# Shaping a minibinder for an octanoyltransferase

Target, the BPL/LPL catalytic domain of Deinococcus radiodurans octanoyltransferase: VGGRPTLLLVEHPAVLTLGRKAQEGENIVVTREYLAAQGIDVFAVERGGDVTYHGPGQLVAYAIFPVGRRVRDFLRLLENAVVTALGTLGLPDARPNPGYAGVYVDPREINGKTYDQKICSIGVAIKQNVALHGIGLNVCTNLDHFDLIVPCGLTDTQMTSVQREYDLRGLGSVSMEQAKKALTDAFALTFADYD

Starting binder, 65 residues: QLLRGRIFVLDMKTGKITIYNEKELREKAKEILREYPSIKYDASEEGLTWPLMLKVLVEYFALQQ

Folding the sequences together gives this model.
Amino acid sequence: VGGRPTLLLVEHPAVLTLGRKAQEGENIVVTREYLAAQGIDVFAVERGGDVTYHGPGQLVAYAIFPVGRRVRDFLRLLENAVVTALGTLGLPDARPNPGYAGVYVDPREINGKTYDQKICSIGVAIKQNVALHGIGLNVCTNLDHFDLIVPCGLTDTQMTSVQREYDLRGLGSVSMEQAKKALTDAFALTFADYD
Amino acid sequence: QLLRGRIFVLDMKTGKITIYNEKELREKAKEILREYPSIKYDASEEGLTWPLMLKVLVEYFALQQ
């Protein structure tokens, strides 16, 4: 029909966002004074879920698309677009995780323990059959900032980024512009026949 | 490289890309609020901040669906 599916790409200043289940800030592990000293703002938002981090080096994409009754299919398309983009960026091991939202690369063993390596967060809300929110892809994100929060249910997961994976593989540097192009092209391909 | 304060908007049907810097986003958000009074925001104490401008833009595009 006549909808106008729209993709918004943005890089946020450093912020913690508090979803509906975390309005009291209970999953922030430092004081508000410490955050202020680091220049990190805290905002309550209408998004479902817990606390998360956005900041420089993270490419956020809002996929404002009509979504019918097949929300799971929509989420799969988002994952596929991100996997495609990461393949273009030289990370062919990128894949979804059946048990958890997001896109991951190969797990790593650290001190005898295996940690999943999450490179992209995915979270949407559906309002009046339209998707809101989308993805947060760690391109060259300051991953230390994820230590300021305790993600619910993810005790064996580390956050990674395209740049960290490049460093580990000797692939040089990645830019936000490269990631924006890869993601834009991947969305165009993945959603080519999308209603 | 510093990319903060810019939003890239891609129309998936036409492939058209529109880029807003912070000043342009503020102007667009004000225009949207004048044309779409149904979009609510509470800016009385904080003004039209970056998160609010982004929220306005997201809601505007949701209304175009």

The binder's first strand pairs with the target's backbone at L7 and L9. Its second helix lies across a largely nonpolar surface that includes target L8, V10, H12, F43, Y62 and I64.

All structures and outcomes here are computed predictions, untested by experiment. Each round makes substitutions in the parent sequence, the best binder so far.

## Round 1: G5V

Binder G5, in a loop, only grazes target E11. What happens to binding in the G5V variant?

Result: It likely stays put, and the parent sequence stands. Valine merely brushes target P13, apparently adding little useful surface.

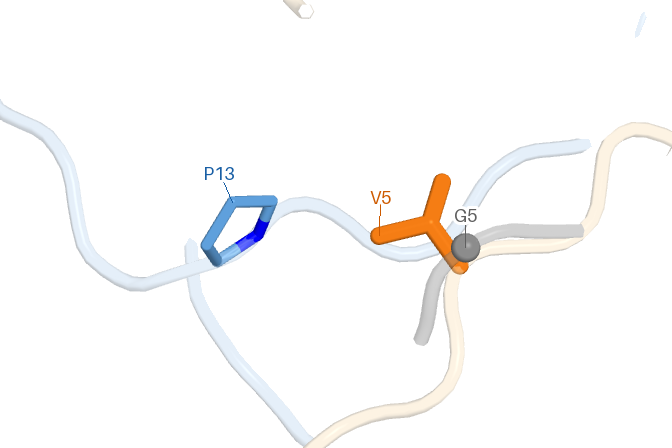
G5V beside target P13, with the old residue gray, the new one orange and target residues blue. In every panel, a dashed line is a polar contact in that particular model; the description keeps to bonds found in a majority of the models.

## Round 2: L10K

Binder L10, in the first strand, meets target L7 through both packing and a backbone hydrogen bond. Could L10K give the binder a tighter hold?

Result: No, the predicted hold stays similar, so L10 remains. Lysine keeps the backbone bond and rests against target T184, perhaps offsetting the lost packing.

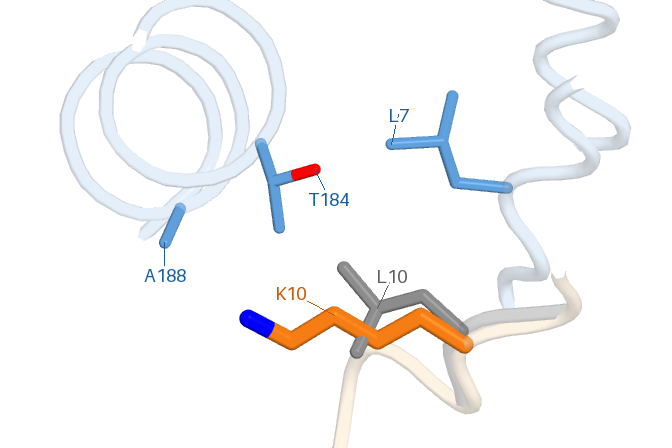
L10K with target L7, T184 and A188.

## Round 3: R4K

Binder R4, in a loop, leans on target P56. Does R4K improve complementarity at the interface?

Result: No, modelled binding is essentially unchanged, and arginine stays. Lysine keeps the charge but only skims target E11, suggesting that the proline contact matters little.

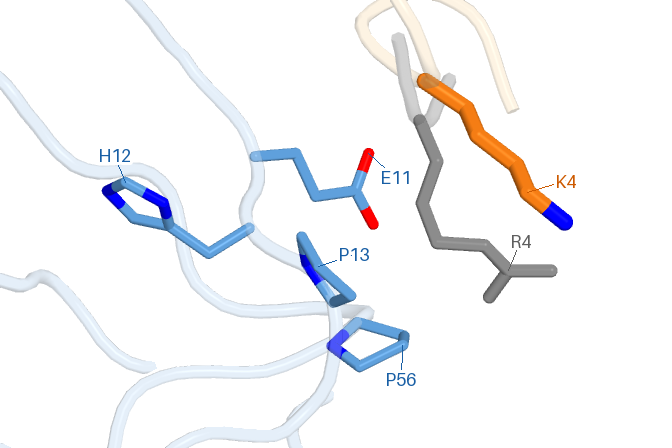
R4K near target E11, H12, P13 and P56.

## Round 4: L52I+L54V

In the binder's second helix, L52 has no lasting target contact, while L54 sits against target H12 and Y62. Would L52I+L54V bind any differently from the parent sequence?

Result: Yes, more strongly in the prediction, and both substitutions carry forward. V54 keeps those partners and adds target V10, while I52 grazes target V45. The smaller valine may seat the helix better, though neither change is tested alone.

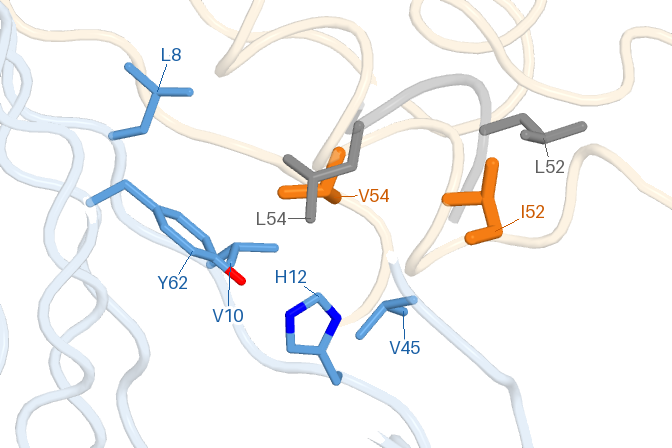
L52I+L54V with target V10, H12, V45 and Y62.

## Round 5: T49I+W50S

Binder loop residue T49 touches target F43. Next door in the helix, W50 covers target V10, H12 and P13 and hydrogen-bonds to that histidine. What happens to binding with T49I+W50S?

Result: It likely goes down, so the pair is dropped. I49 meets target V10 and forms a backbone hydrogen bond to target H12, while S50 touches target F43. This rearrangement probably cannot replace the broad tryptophan ring, but either substitution could contribute.

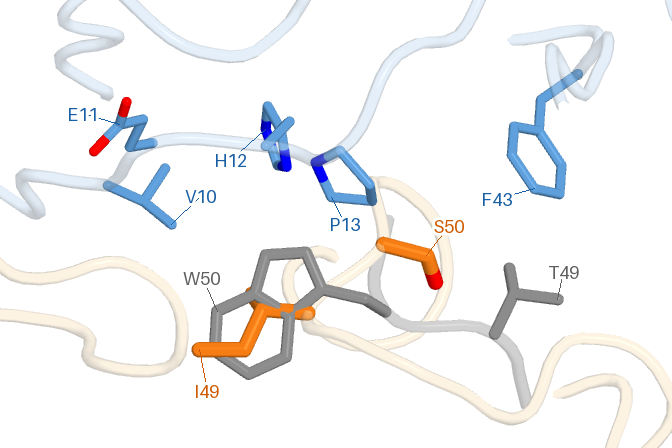
T49I+W50S with target V10, H12, P13 and F43.

## Round 6: D11N+A62V

Binder strand residue D11 forms a salt bridge with target R4, and helix residue A62 touches target L132. Could D11N+A62V tighten the hold?

Result: No, the computed hold is similar, and neither is kept. N11 gives up the salt bridge, while V62 adds target K127 and V130. The effects may cancel, or both may be small.

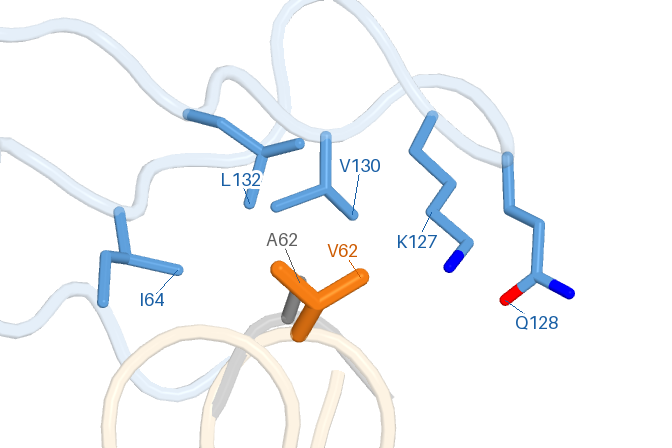
A62V beside target K127, V130 and L132.

## Round 7: P51F

Binder P51, early in the second helix, rests on target V15 and F43. Does P51F improve the fit at the interface?

Result: Yes, predicted binding improves, and F51 joins the parent sequence. It retains both contacts and also reaches target H12, T17 and V45. The aromatic ring likely fills a mostly nonpolar patch that proline only partly covers.

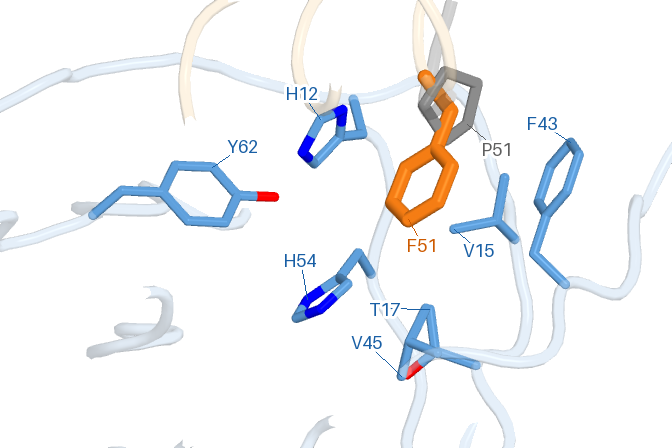
P51F among target H12, V15, T17, F43 and V45.

## Round 8: Q1K+F51P

The binder's terminal Q1 brushes target E11, M176 and E177, while F51 occupies the patch just described. Would Q1K+F51P change how the binder binds?

Result: Yes, it is expected to bind more weakly, so the parent sequence stands. K1 only grazes target E177, and proline falls back to target V15 and F43. This mirrors round 7, pointing to the missing ring as the likely cause.

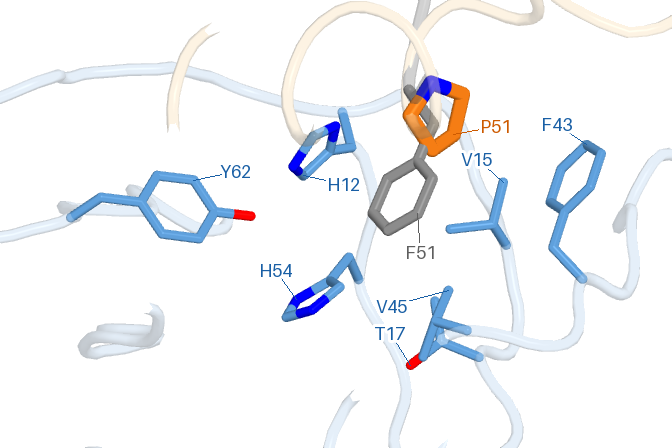
F51P among target H12, V15, T17, F43 and V45.

## Round 9: V9L+W50T

Binder strand residue V9 touches target L8. Binder W50 covers target V10, H12 and P13 and now hydrogen-bonds to the target's E11 backbone. How does binding respond to V9L+W50T?

Result: It likely goes down, and both are discarded. The new leucine still meets target L8, but T50 keeps only target P13. Losing tryptophan is the more plausible cause, though it is not isolated.

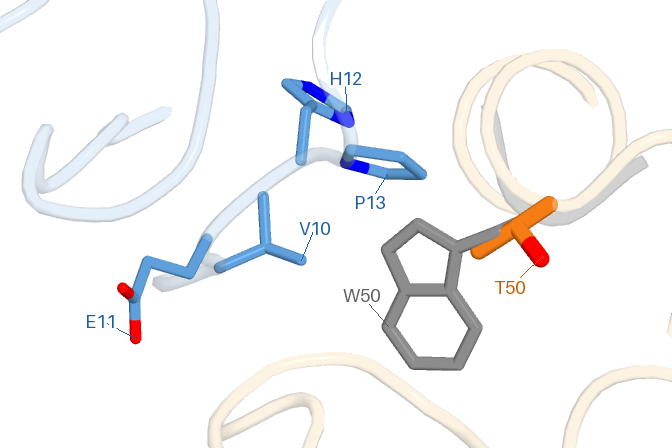
W50T with target V10, E11, H12 and P13.

## Round 10: L10Q+D11V

On the binder's strand, L10 pairs with and lies against target L7, while D11 now only skims target R4 and P5. Could L10Q+D11V give a firmer hold?

Result: No, the modelled hold is looser, and neither is kept. Q10 retains the backbone bond without the packing, and V11 makes only glancing contacts. Unlike lysine earlier, glutamine finds no replacement packing, which may matter, but valine could share the responsibility.

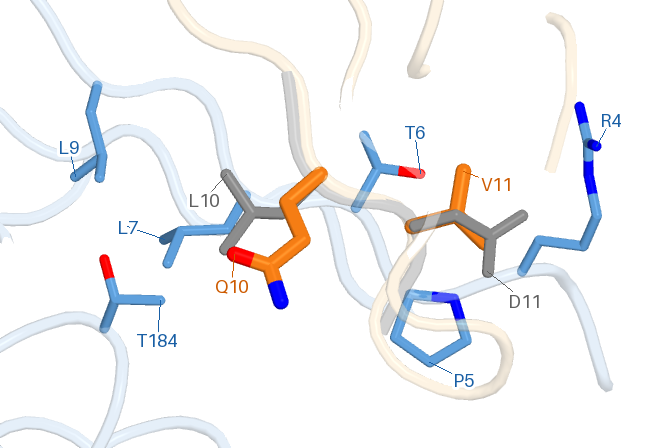
L10Q+D11V along target R4, P5, T6 and L7.

## Round 11: K13Y+W50Y

Binder loop residue K13 rests on target P5, and W50 spans target V10 through P13. Does K13Y+W50Y improve complementarity?

Result: No, predicted binding is about the same, so the parent sequence stays. Y13 grazes target P5, while Y50 still covers target V10 and P13. Set beside the serine and threonine variants, this suggests that another aromatic ring can do much of tryptophan's job.

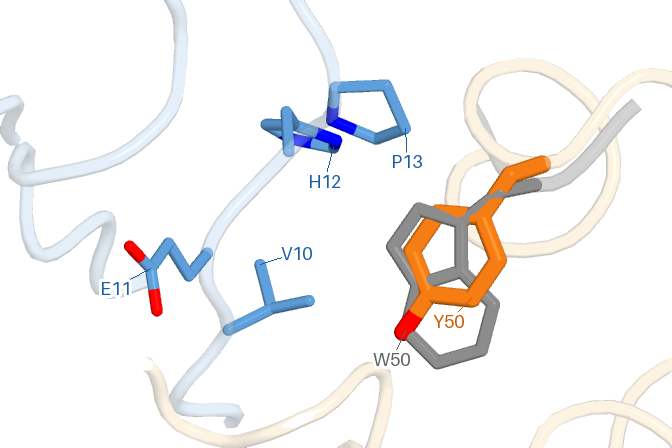
W50Y with target V10, E11, H12 and P13.

## Round 12: I7A+K55Q

Binder strand residue I7 contacts target L8 and V10, while helix residue K55 brushes target Y62 and H133. Would I7A+K55Q bind any differently from the parent sequence?

Result: Yes, slightly more strongly by prediction, and both carry forward. A7 makes only light contact, whereas Q55 hydrogen-bonds to target Y62. That bond may outweigh the lost packing, but the two effects cannot be separated.

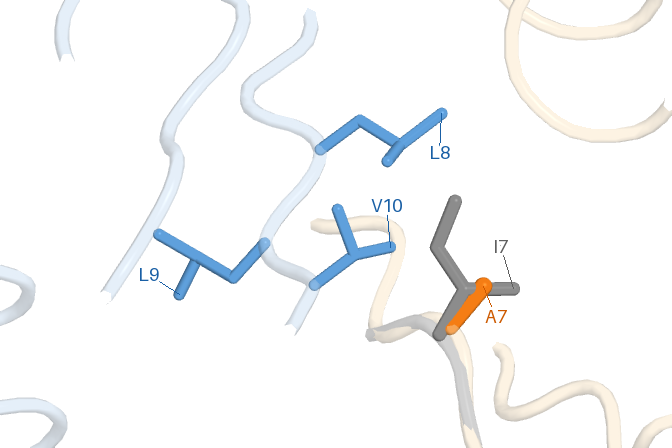
I7A beside target L8, L9 and V10.

## Round 13: L2P

Binder L2, in the opening loop, lies against target E177. What happens to binding in the L2P variant?

Result: It likely stays put, and L2 remains. Proline scarcely reaches target E177, suggesting that nonpolar contact with this charged residue is worth little.

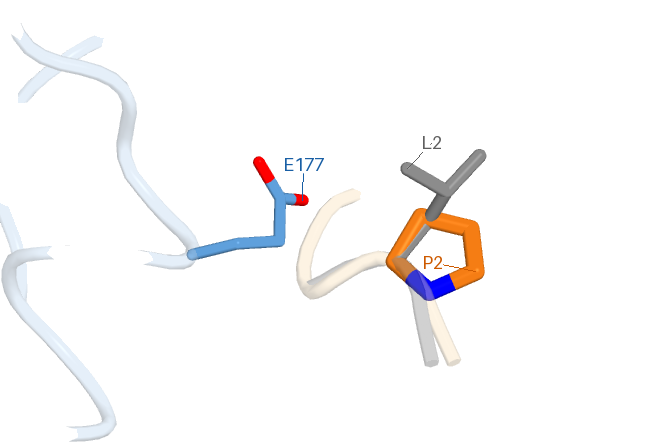
L2P near target E177.

## Round 14: D11W

Binder D11 sits at the strand's end, lightly touching target R4 and P5. Could D11W give the binder a tighter hold?

Result: No, the expected hold stays similar, and D11 stays. Tryptophan settles against target G3 and T6, perhaps too near the edge of the site to help.

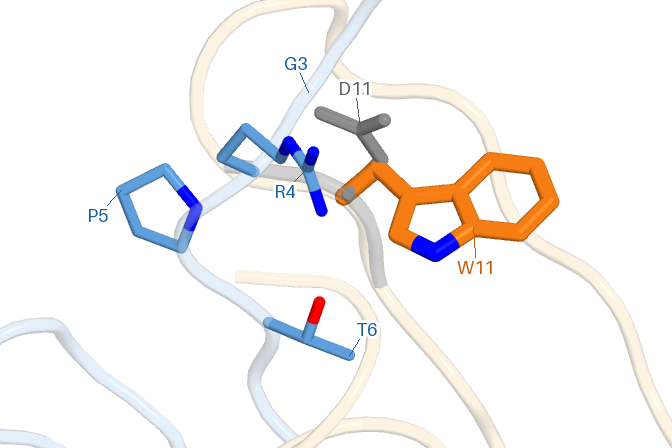
D11W with target G3, R4, P5 and T6.

## Round 15: L2Q+F8V

Binder L2 touches target E177. Binder F8 pairs with the target's L9 backbone and leans on target K180. Does L2Q+F8V improve the fit?

Result: No, computed binding is essentially unchanged, and neither is adopted. Q2 makes a backbone hydrogen bond to target E177. V8 loses target K180 but preserves the strand pairing, which may count for more than the ring.

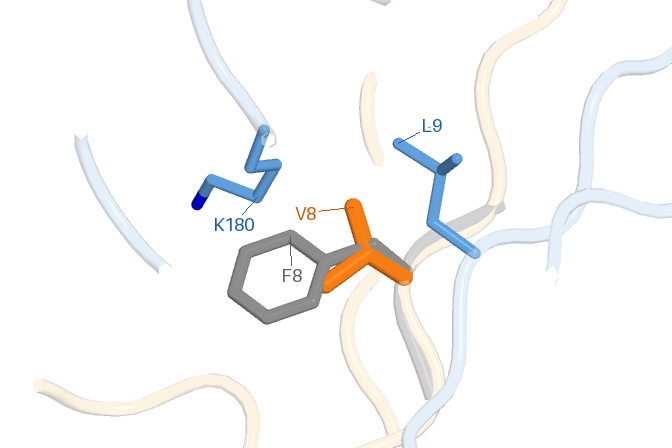
F8V with target L9 and K180.

## Round 16: L10H+W50V

Binder L10 lies along target L7, while W50 covers target H12 and P13 and bonds to the target's E11 backbone. Would L10H+W50V bind any differently?

Result: Yes, slightly more weakly in the model, so the parent sequence stands. H10 keeps its backbone bond and meets target T184, as the tolerated lysine did. V50 retains only target P13, making the lost tryptophan the likelier, though unproven, cause.

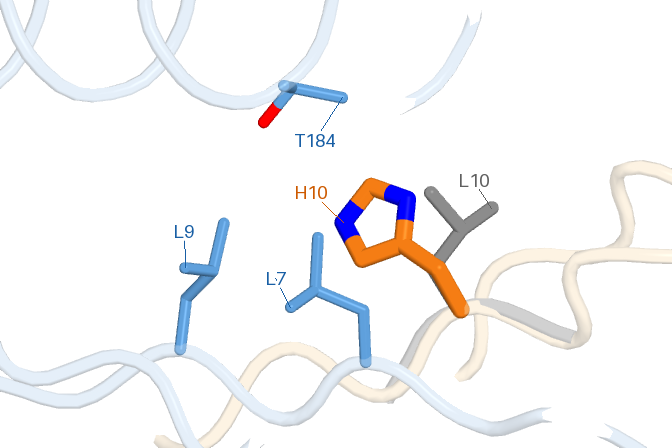
L10H with target L7, L9 and T184.

## Round 17: M12Q

Binder loop residue M12 shares a backbone hydrogen bond with target P5 and nestles among target P5, T6, L7, F65 and F187. What happens to binding with M12Q?

Result: It likely holds steady, and M12 remains. Glutamine loses target T6 and F187 but keeps the rest, probably because it is similar in length.

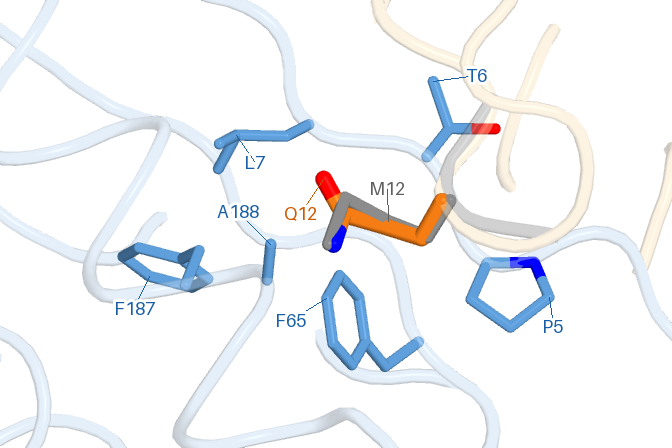
M12Q among target P5, T6, L7, F65 and F187.

## Round 18: V54F

Binder helix residue V54 fits against target V10, H12 and Y62. Could V54F tighten the hold?

Result: No, the predicted hold is looser, and V54 stays. Phenylalanine adds target L8, but binder V9 loses that same residue and binder W50 loses target E11 and H12. The ring probably crowds its neighbours.

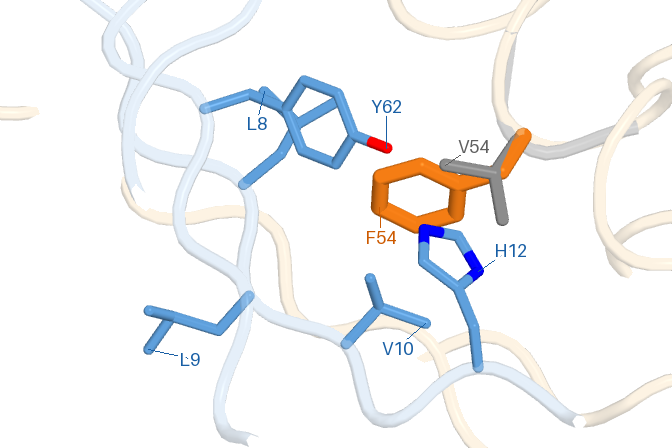
V54F with target L8, V10, H12 and Y62.

## What this target wants

The best design carries I7A+P51F+L52I+L54V+K55Q and is predicted to bind far better than the start.

Final sequence: QLLRGRAFVLDMKTGKITIYNEKELREKAKEILREYPSIKYDASEEGLTWFIMVQVLVEYFALQQ

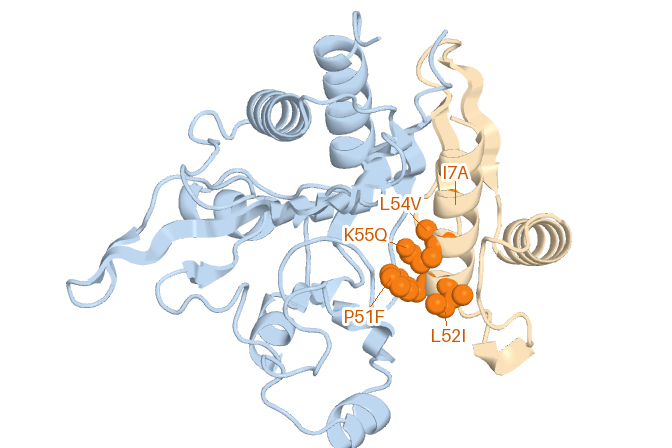
The final complex, with the target pale blue, the binder pale orange and side chains that differ from the start as orange spheres.

The predictions favor a binder that pairs its backbone with the target through positions 8, 10 and 12 and lays a closely fitted helix alongside. Those pairing positions accept some side-chain changes, although L10Q+D11V is best avoided. Substitutions in the opening loop appear to matter little.

On the binder's helix, the clearest preference is phenylalanine over proline at 51, facing target V15, T17, F43 and V45. Position 50 appears to want an aromatic ring over target P13, since every variant with a small residue there fares worse, though each carries a second substitution. Position 54 favors compact valine over bulky phenylalanine, and a hydrogen-bonding glutamine at 55 may help a little at target Y62. Added bulk is predicted to pay where it fills open nonpolar surface, and to cost where it displaces neighbouring contacts.